# Tuning a minibinder against ADP-ribosylation factor GTPase-activating protein 3

Target sequence: MCEPSKQDLVAVFKRLRAIPTNKLCFDCGAKNPSWASITYGVFLCIDCSGTHRSLGVHLSFIRSTELDSNWSWFQLRCMQVGGNANAFAFFHQHGCATNDTSAKYSSRTAQLYRDKIRSLAAQATRKHGTDLWIDACGAPPLSPQEKEEDFFASHSSTRVSF

Starting binder, the first working design: GRILRLIERKIQELIEAIKQGRDVRGIVEELKRLIQQANLSQSNKDILYSFLRQIESNSFTRSEKAFIAEELYIVFEAIAQ

Folding the sequences together gives this model.
């Protein structure tokens, strides 16, 4: 009732997984990742999710997109405002210098991205409340208004663009 | 308002109690009462209640509950703006 229903979870993740970059594990590229780090809004395979669990929840908070049914709206917003493409672009732009998972997710770049995701997710939660925030055509989770305003008002797919 | 400041302080108390392994039942019940009284939309109240249910749940470790309580704080600050 107050939390997302199982039907809500299925609907949101079906929409998010339609995005090609989310079909590959953010860390290793394995196909069809079913785990998530809500800390970065990314999809991870089971093996990489296990590695993330060893980092500690302050560095990566792992949920199963298929096995966990007790998601909060905030946790869902983390995934909706994030996505593998946005995380990849951010880490690439800010110079992640290591392939070591512990060093990568302890880095200043990772800290900045954690803060960004938390801020965007909090704003999305405030804005959207308990609304599902999807539509049949693919609702944009976050508008490109933060990056650049689309002067034609073609907003339908571009917030936190896939 | 004054109710919103009480909620903020009680969330901070919740975070510390979880980190210290203290019983949070009284803090959670007081938070529920304060949230009910607050000048917030029912949708926003429901969002805050959902955090408290996760904290009461047996599905999370103490470290995870502390992190959830910190998320509650961040969301509350956004809603109360």
């Amino acid at each position: 009732m107050c939390e997302p229903s199982k039907q809500d979870l299925v609907a949101v993740f079906k929409r998010l997984r339609a995005i090609p970059t989310n079909k590959l594990c953010f860390d290793c590229g394995a196909k069809n990742p079913s785990w998530a780090s809500i800390t970065y809004g990314v999809f991870l395979c089971i093996d990489c999710s296990g590695t993330h669990r060893s980092l500690g929840v302050h560095l990566s908070f792992i949920r199963s997109t298929e096995l966990d049914s007790n998601w909060s709206w905030f946790q869902l917003r983390c995934m909706q405002v994030g996505g593998n493409a946005n995380a990849f672009a951010f880490f690439h732009q800010h110079g992640c210098a290591t392939n070591d998972t512990s060093a990568k997710y302890s880095s200043r770049t990772a800290q900045l991205y954690r803060d960004k995701i938390r801020s965007l997710a909090a704003q999305a939660t405030r804005k959207h409340g308990t609304d599902l925030w999807i539509d049949a055509c693919g609702a944009p989770p976050l508008s490109p208004q933060e990056k650049e305003e689309d002067f034609f008002a073609s907003h339908s797919s571009t917030r936190v663009s896939f | 308002g004054r109710i919103l400041r009480l909620i903020e302080r009680k969330i901070q108390e919740l975070i510390e109690a979880i980190k210290q392994g203290r019983d949070v039942r009284g803090i959670v019940e007081e938070l529920k009462r304060l949230i009910q009284q607050a000048n917030l939309s029912q949708s926003n109240k429901d969002i805050l209640y959902s955090f408290l249910r996760q904290i009461e749940s047996n599905s999370f470790t103490r470290s995870e509950k502390a992190f959830i309580a910190e998320e509650l704080y961040i969301v509350f600050e956004a809603i109360a703006q």

Every structure and outcome here is a computational prediction, and none comes from a lab measurement.

## 1. Arg53 to Lys

Q: Arg53, in the binder's third helix, forms a salt bridge with the target's Glu3. Is the Lys mutant predicted to be the better binder?

A: Yes, by a wide margin, and it becomes the working design. Lys keeps the salt bridge, and the binder's Tyr49 gains a contact with the target's Cys2. The shorter cation may let the helix settle against the target's N-terminus, though such similar contacts hardly explain so large a gain.

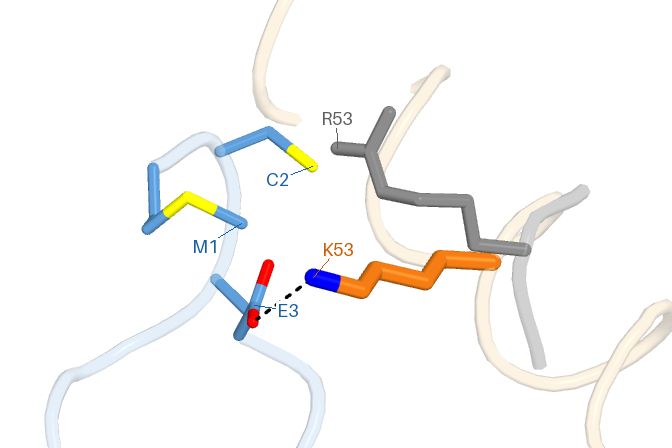
Arg53 to Lys beside the target's Met1, Cys2 and Glu3, with the old side chain gray, the new one orange and target residues blue. Only one of the repeated predictions is pictured each time, with dashes for its possible hydrogen bonds; the description keeps to bonds found in a majority of the models.

## 2. Ser50 to Met and Phe67 to Ser

Q: Ser50, in helix 3, touches the target's Cys2 and Glu3, while Phe67, in helix 4, rests against its Val57, His58 and Phe61. Should I prioritize Ser50 to Met with Phe67 to Ser?

A: No, predicted binding falls sharply. The model cannot place this mutant on the target reliably, so there are no new contacts to read. Crowding at position 50 and lost aromatic packing at 67 are both plausible, but the pair cannot separate them.

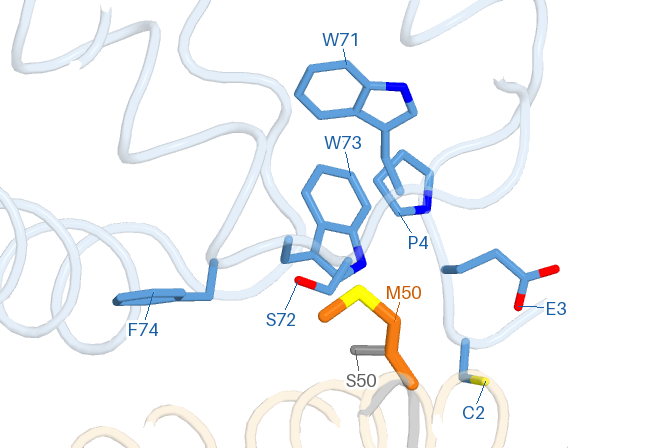
Ser50 to Met, with the mutant laid onto the earlier design's pose, near the target's Cys2, Glu3, Ser72 and Trp73.

## 3. Ile47 to Val

Q: Ile47, in helix 3, lies against the target's Thr125 and Gly129. Does changing it to Val leave the target more firmly bound in the model?

A: Yes, much more firmly, and Val47 is carried forward. It keeps both contacts and adds the target's Trp73. The binder's Ser43 also gains a hydrogen bond to the target's Thr130, and its Phe51 meets the target's Ser72. Losing one carbon may help the helix seat itself in this version of the binder.

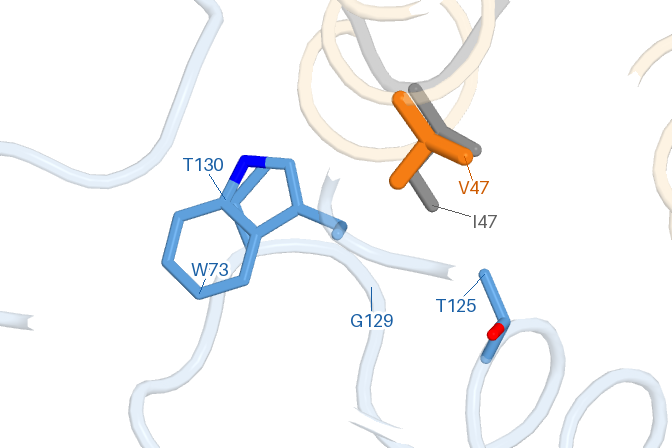
Ile47 to Val among the target's Trp73, Thr125, Gly129 and Thr130.

## 4. Asp46 to Asn and Phe51 to Asn

Q: In helix 3, Asp46 touches the target's Cys2, and Phe51 covers its Ser72 and Phe74. Does changing both to Asn favor predicted binding or disfavor it?

A: It favors it, and both substitutions join the working design. Asn46 still meets Cys2, while Asn51 only grazes the old ring's partners. Two hydrogen bonds appear, from the binder's Ser50 to the target's Trp73 backbone and from the binder's Glu71 to the target's Gln75. Removing the ring may make room for them, or dropping a negative charge near the target's Glu3 may help. Neither substitution can take the credit alone.

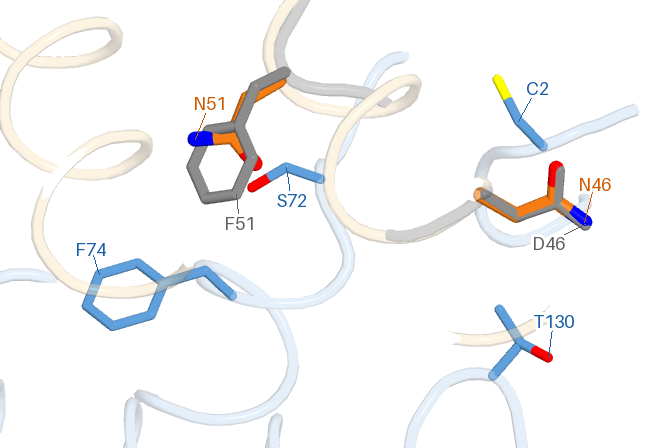
Asp46 to Asn and Phe51 to Asn, with the target's Cys2, Ser72, Phe74 and Thr130.

## 5. Lys53 to Tyr and Phe60 to Met

Q: Lys53 pairs with the target's Glu3, and Phe60, in the loop between helices 3 and 4, nestles against the target's Phe61, Arg63 and Asn70. True or false: Lys53 to Tyr with Phe60 to Met changes predicted binding very little.

A: False, it deteriorates, and the pair is dropped. Tyr53 touches the target's Cys2 but gives up the salt bridge. Met60 loses Phe61 and only brushes Arg63 and Asn70. Either loss could account for the decline.

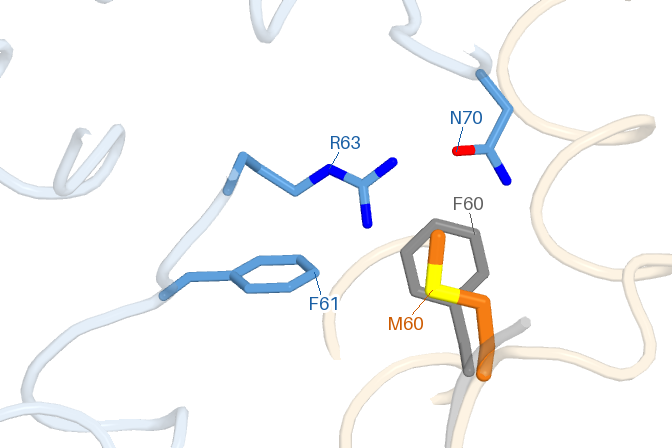
Phe60 to Met near the target's Phe61, Arg63 and Asn70.

## 6. Ser63 to Lys

Q: The binder's Ser63, in helix 4, just grazes the target's Val57. Does Lys here make a better binder in the model?

A: No, it is about the same, so Ser stays. Lys makes the same marginal contact. At the rim of the interface, a long charged side chain can probably point into solvent.

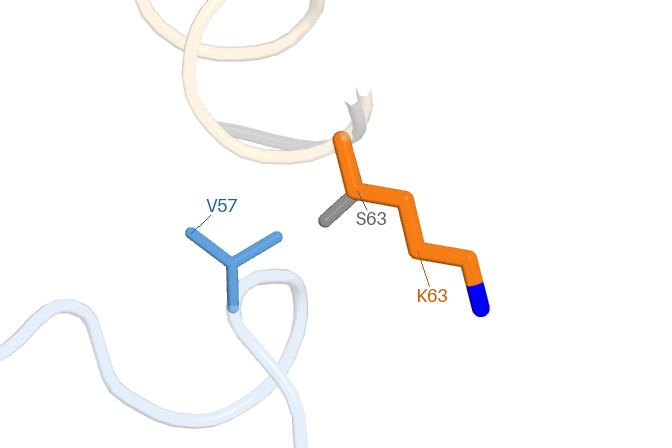
Ser63 to Lys beside the target's Val57.

## 7. Ser59 to His

Q: Ser59, in the binder's loop, hydrogen-bonds to the target's Asn70. Is the His mutant predicted to bind better?

A: No, it is comparable, and Ser is kept. His loses the bond and scarcely reaches Asn70. The bond seems dispensable, perhaps because water can satisfy the same groups.

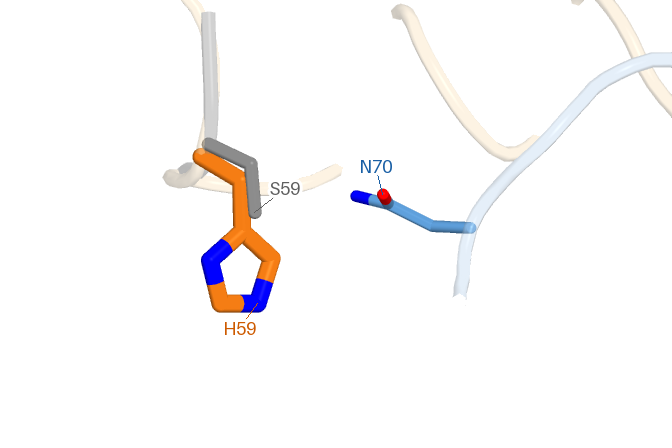
Ser59 to His beside the target's Asn70.

## 8. Val47 to Ile

Q: The binder's Val47 sits against the target's Trp73, Thr125 and Gly129. Should I prioritize changing it back to Ile?

A: There is no particular reason to, since predicted binding is about level, and Val stays. Ile now reaches the same residues, and the binder's Ile79 picks up the target's Arg126. This tempers the lesson of mutant 3: Val's advantage may depend on its neighbors, as positions 46 and 51 have since changed.

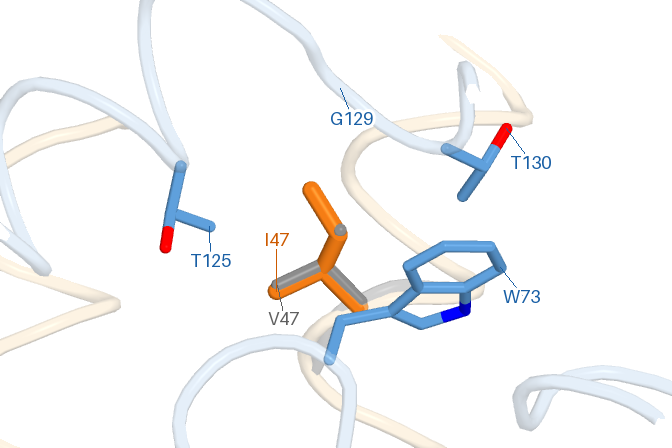
Val47 to Ile among the target's Trp73, Thr125, Gly129 and Thr130.

## 9. Phe67 to Leu and Glu70 to Gly

Q: In helix 4, Phe67 touches the target's Val57, His58 and Phe61, while Glu70 has no lasting partner on the target. Does Phe67 to Leu with Glu70 to Gly give a firmer modelled hold?

A: No, it is about as firm, and neither is adopted. Leu67 keeps only Val57, Gly70 stays out of contact, and the binder's Val75 gains the target's Thr125. The full ring at 67 appears optional, at least in this pairing.

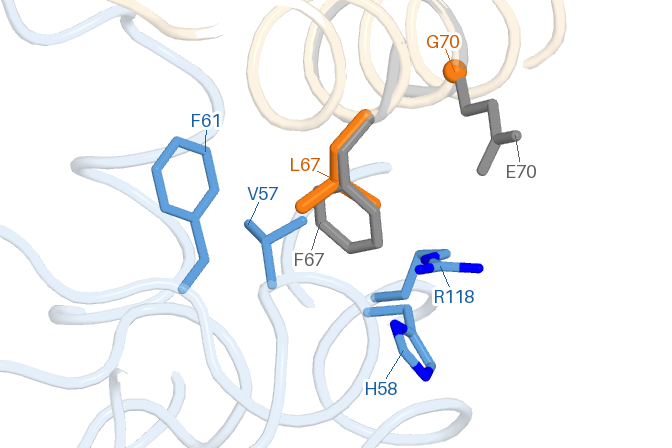
Phe67 to Leu and Glu70 to Gly, with the target's Val57, His58, Phe61 and Arg118.

## 10. Glu64 to Asp

Q: Glu64, in helix 4, leans on the target's Val57 and Phe61. Does Asp favor or disfavor predicted binding?

A: Neither, it seems, so Glu remains. The shorter Asp keeps the charge and the Phe61 contact but loses Val57, which suggests that this contact adds little.

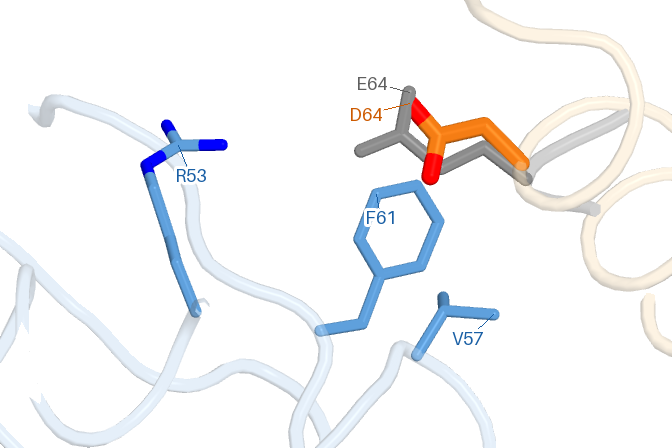
Glu64 to Asp near the target's Arg53, Val57 and Phe61.

## 11. Phe60 to Ile

Q: The binder's Phe60 fits against the target's Phe61, Arg63 and Asn70. True or false: changing it to Ile makes little difference to predicted binding.

A: False, binding is predicted to weaken, and Phe stays. Like Met before it, Ile loses Phe61 and only skims the other two. This time the substitution stands alone, so position 60 matters in its own right. A flat ring probably spans these aromatic and planar polar groups better than an aliphatic chain can.

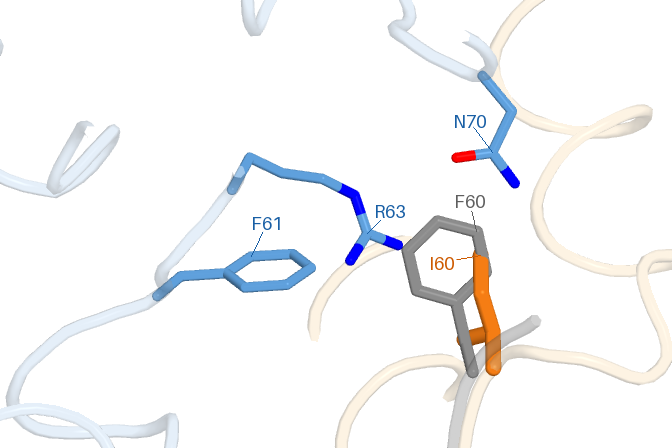
Phe60 to Ile near the target's Phe61, Arg63 and Asn70.

## 12. Ser43 to Asn

Q: Ser43, in helix 3, hydrogen-bonds to both the side chain and backbone of the target's Thr130. Does Asn make this a better binder in the model?

A: No, it is much the same, and Ser is retained. Asn gives up the backbone bond but keeps the other and rests against Thr130. Either small polar residue seems to serve.

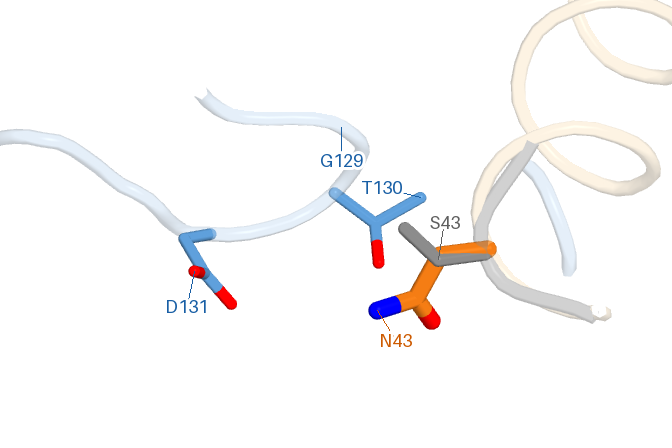
Ser43 to Asn beside the target's Gly129, Thr130 and Asp131.

## 13. Ser50 to Tyr

Q: The binder's Ser50 touches the target's Glu3 and Ser72 and hydrogen-bonds to its Trp73 backbone. Is the Tyr mutant predicted to be the better binder?

A: No, it is far worse and is discarded. Tyr still touches Glu3 and Ser72 but loses the backbone bond. Further along the helix, Ser43 loses its bonds to the target's Thr130, and Val47 parts from Trp73. The bulky ring likely props helix 3 away from the target.

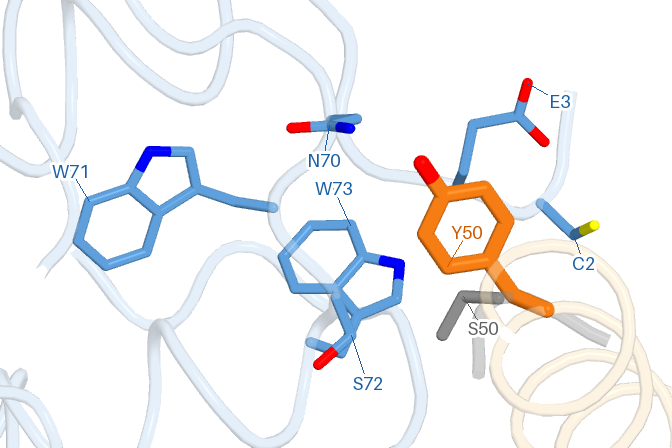
Ser50 to Tyr among the target's Glu3, Ser72 and Trp73.

## 14. Val47 to Glu and Ser50 to His

Q: The binder's Val47 meets the target's Trp73, Thr125 and Gly129, and its Ser50 bonds to the Trp73 backbone. Should I prioritize Val47 to Glu with Ser50 to His?

A: No, predicted binding drops steeply, and no dependable binding arrangement emerges. Glu would put a charge where hydrophobic side chains have fitted, and His would add bulk where Tyr fared badly. Either could be responsible.

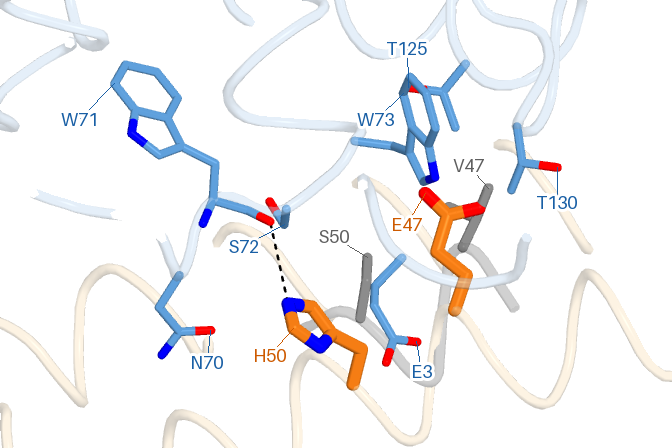
Val47 to Glu and Ser50 to His, with the target's Glu3, Ser72, Trp73 and Thr125.

## 15. Gln81 to Met

Q: Gln81, the binder's last residue, hydrogen-bonds to the target's Arg126. Does Met leave the target more firmly held in the model?

A: No, the hold is about the same, so Gln stays. Met makes no persistent contact with the target. Chain ends tend to be mobile, which may explain why the lost bond costs so little.

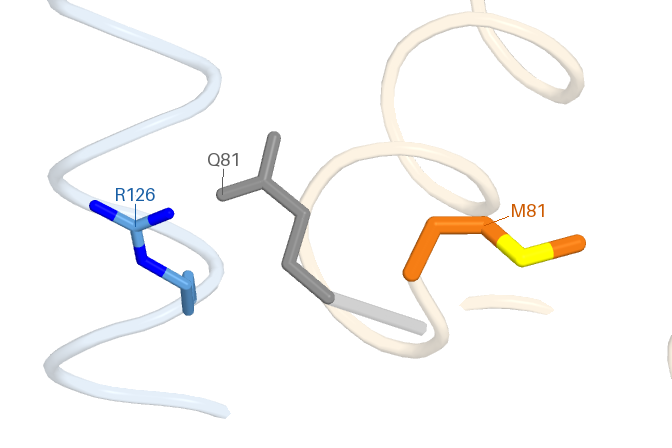
Gln81 to Met near the target's Arg126.

## 16. Phe67 to Trp

Q: The binder's Phe67 lies against the target's Val57, His58 and Phe61. Does Trp favor or disfavor predicted binding?

A: Neither, apparently, and Phe is kept. The larger ring touches the same residues. Together with the Leu mutant, this suggests an open patch that accepts hydrophobic side chains of several sizes.

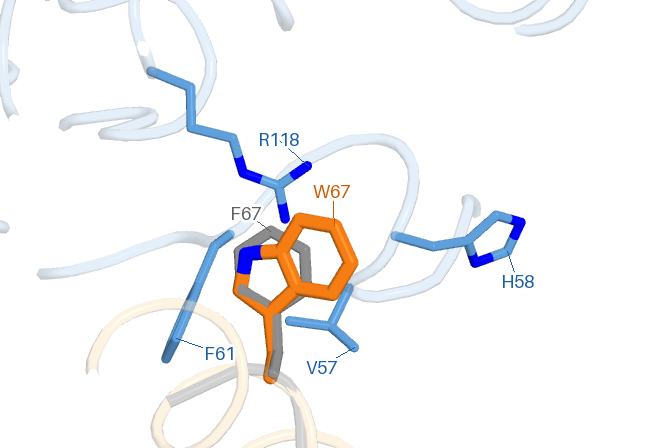
Phe67 to Trp beside the target's Val57, His58 and Phe61.

## 17. Ser50 to Leu

Q: The binder's Ser50 sits by the target's Glu3 and Ser72, bonded to the Trp73 backbone. True or false: Leu here changes predicted binding very little.

A: False, it deteriorates badly, and Ser stays. Leu keeps the Glu3 and Ser72 contacts but cannot make the hydrogen bond. The binder's Ser43, Val47 and Tyr49 also lose interactions with the target's Thr130, Trp73 and Cys2, respectively, although its Ile79 gains Arg126. As with Tyr, a larger side chain seems to unseat the helix.

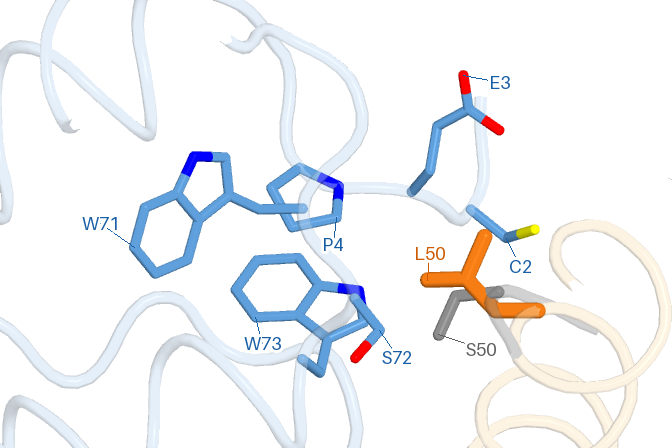
Ser50 to Leu among the target's Cys2, Glu3, Ser72 and Trp73.

## What this target wants

The best design is mutant 4, which carries Asn46, Val47, Asn51 and Lys53. It is predicted to bind far better than the starting binder, and its interface is modelled with confidence.

Final sequence: GRILRLIERKIQELIEAIKQGRDVRGIVEELKRLIQQANLSQSNKNVLYSNLKQIESNSFTRSEKAFIAEELYIVFEAIAQ

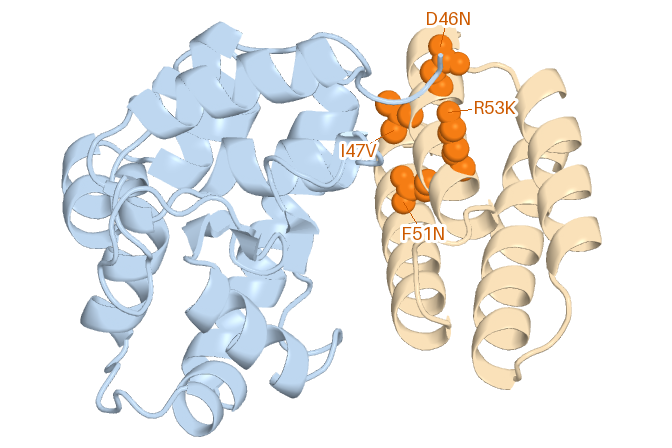
The final complex, with the target pale blue, the binder pale orange and the side chains that differ from the start as orange spheres.

Along the binder's helix 3, the predictions favor a close fit. Position 50 is best left as Ser, small and able to bond to the target's Trp73 backbone. Lys is preferred to Arg at 53, opposite the target's Glu3. Position 47 suits a branched hydrophobic residue, with Val matching or beating Ile, and Asn46 and Asn51 are favored as a pair.

In the loop, the predictions favor aromatic Phe60 against the target's Phe61, Arg63 and Asn70. The binder's Gln54, Ile68, Glu71, Ile74, Val75 and Ala78 also contact the target but were never varied. Positions 43, 59, 63, 64 and 81 tolerate the substitutions tried, and 67 appears to accept several hydrophobic residues.

The clearest things to avoid are bulk at 50 and an aliphatic replacement at 60. Glu47, Tyr53 and Ser67 are also suspect, though each appears only alongside another substitution.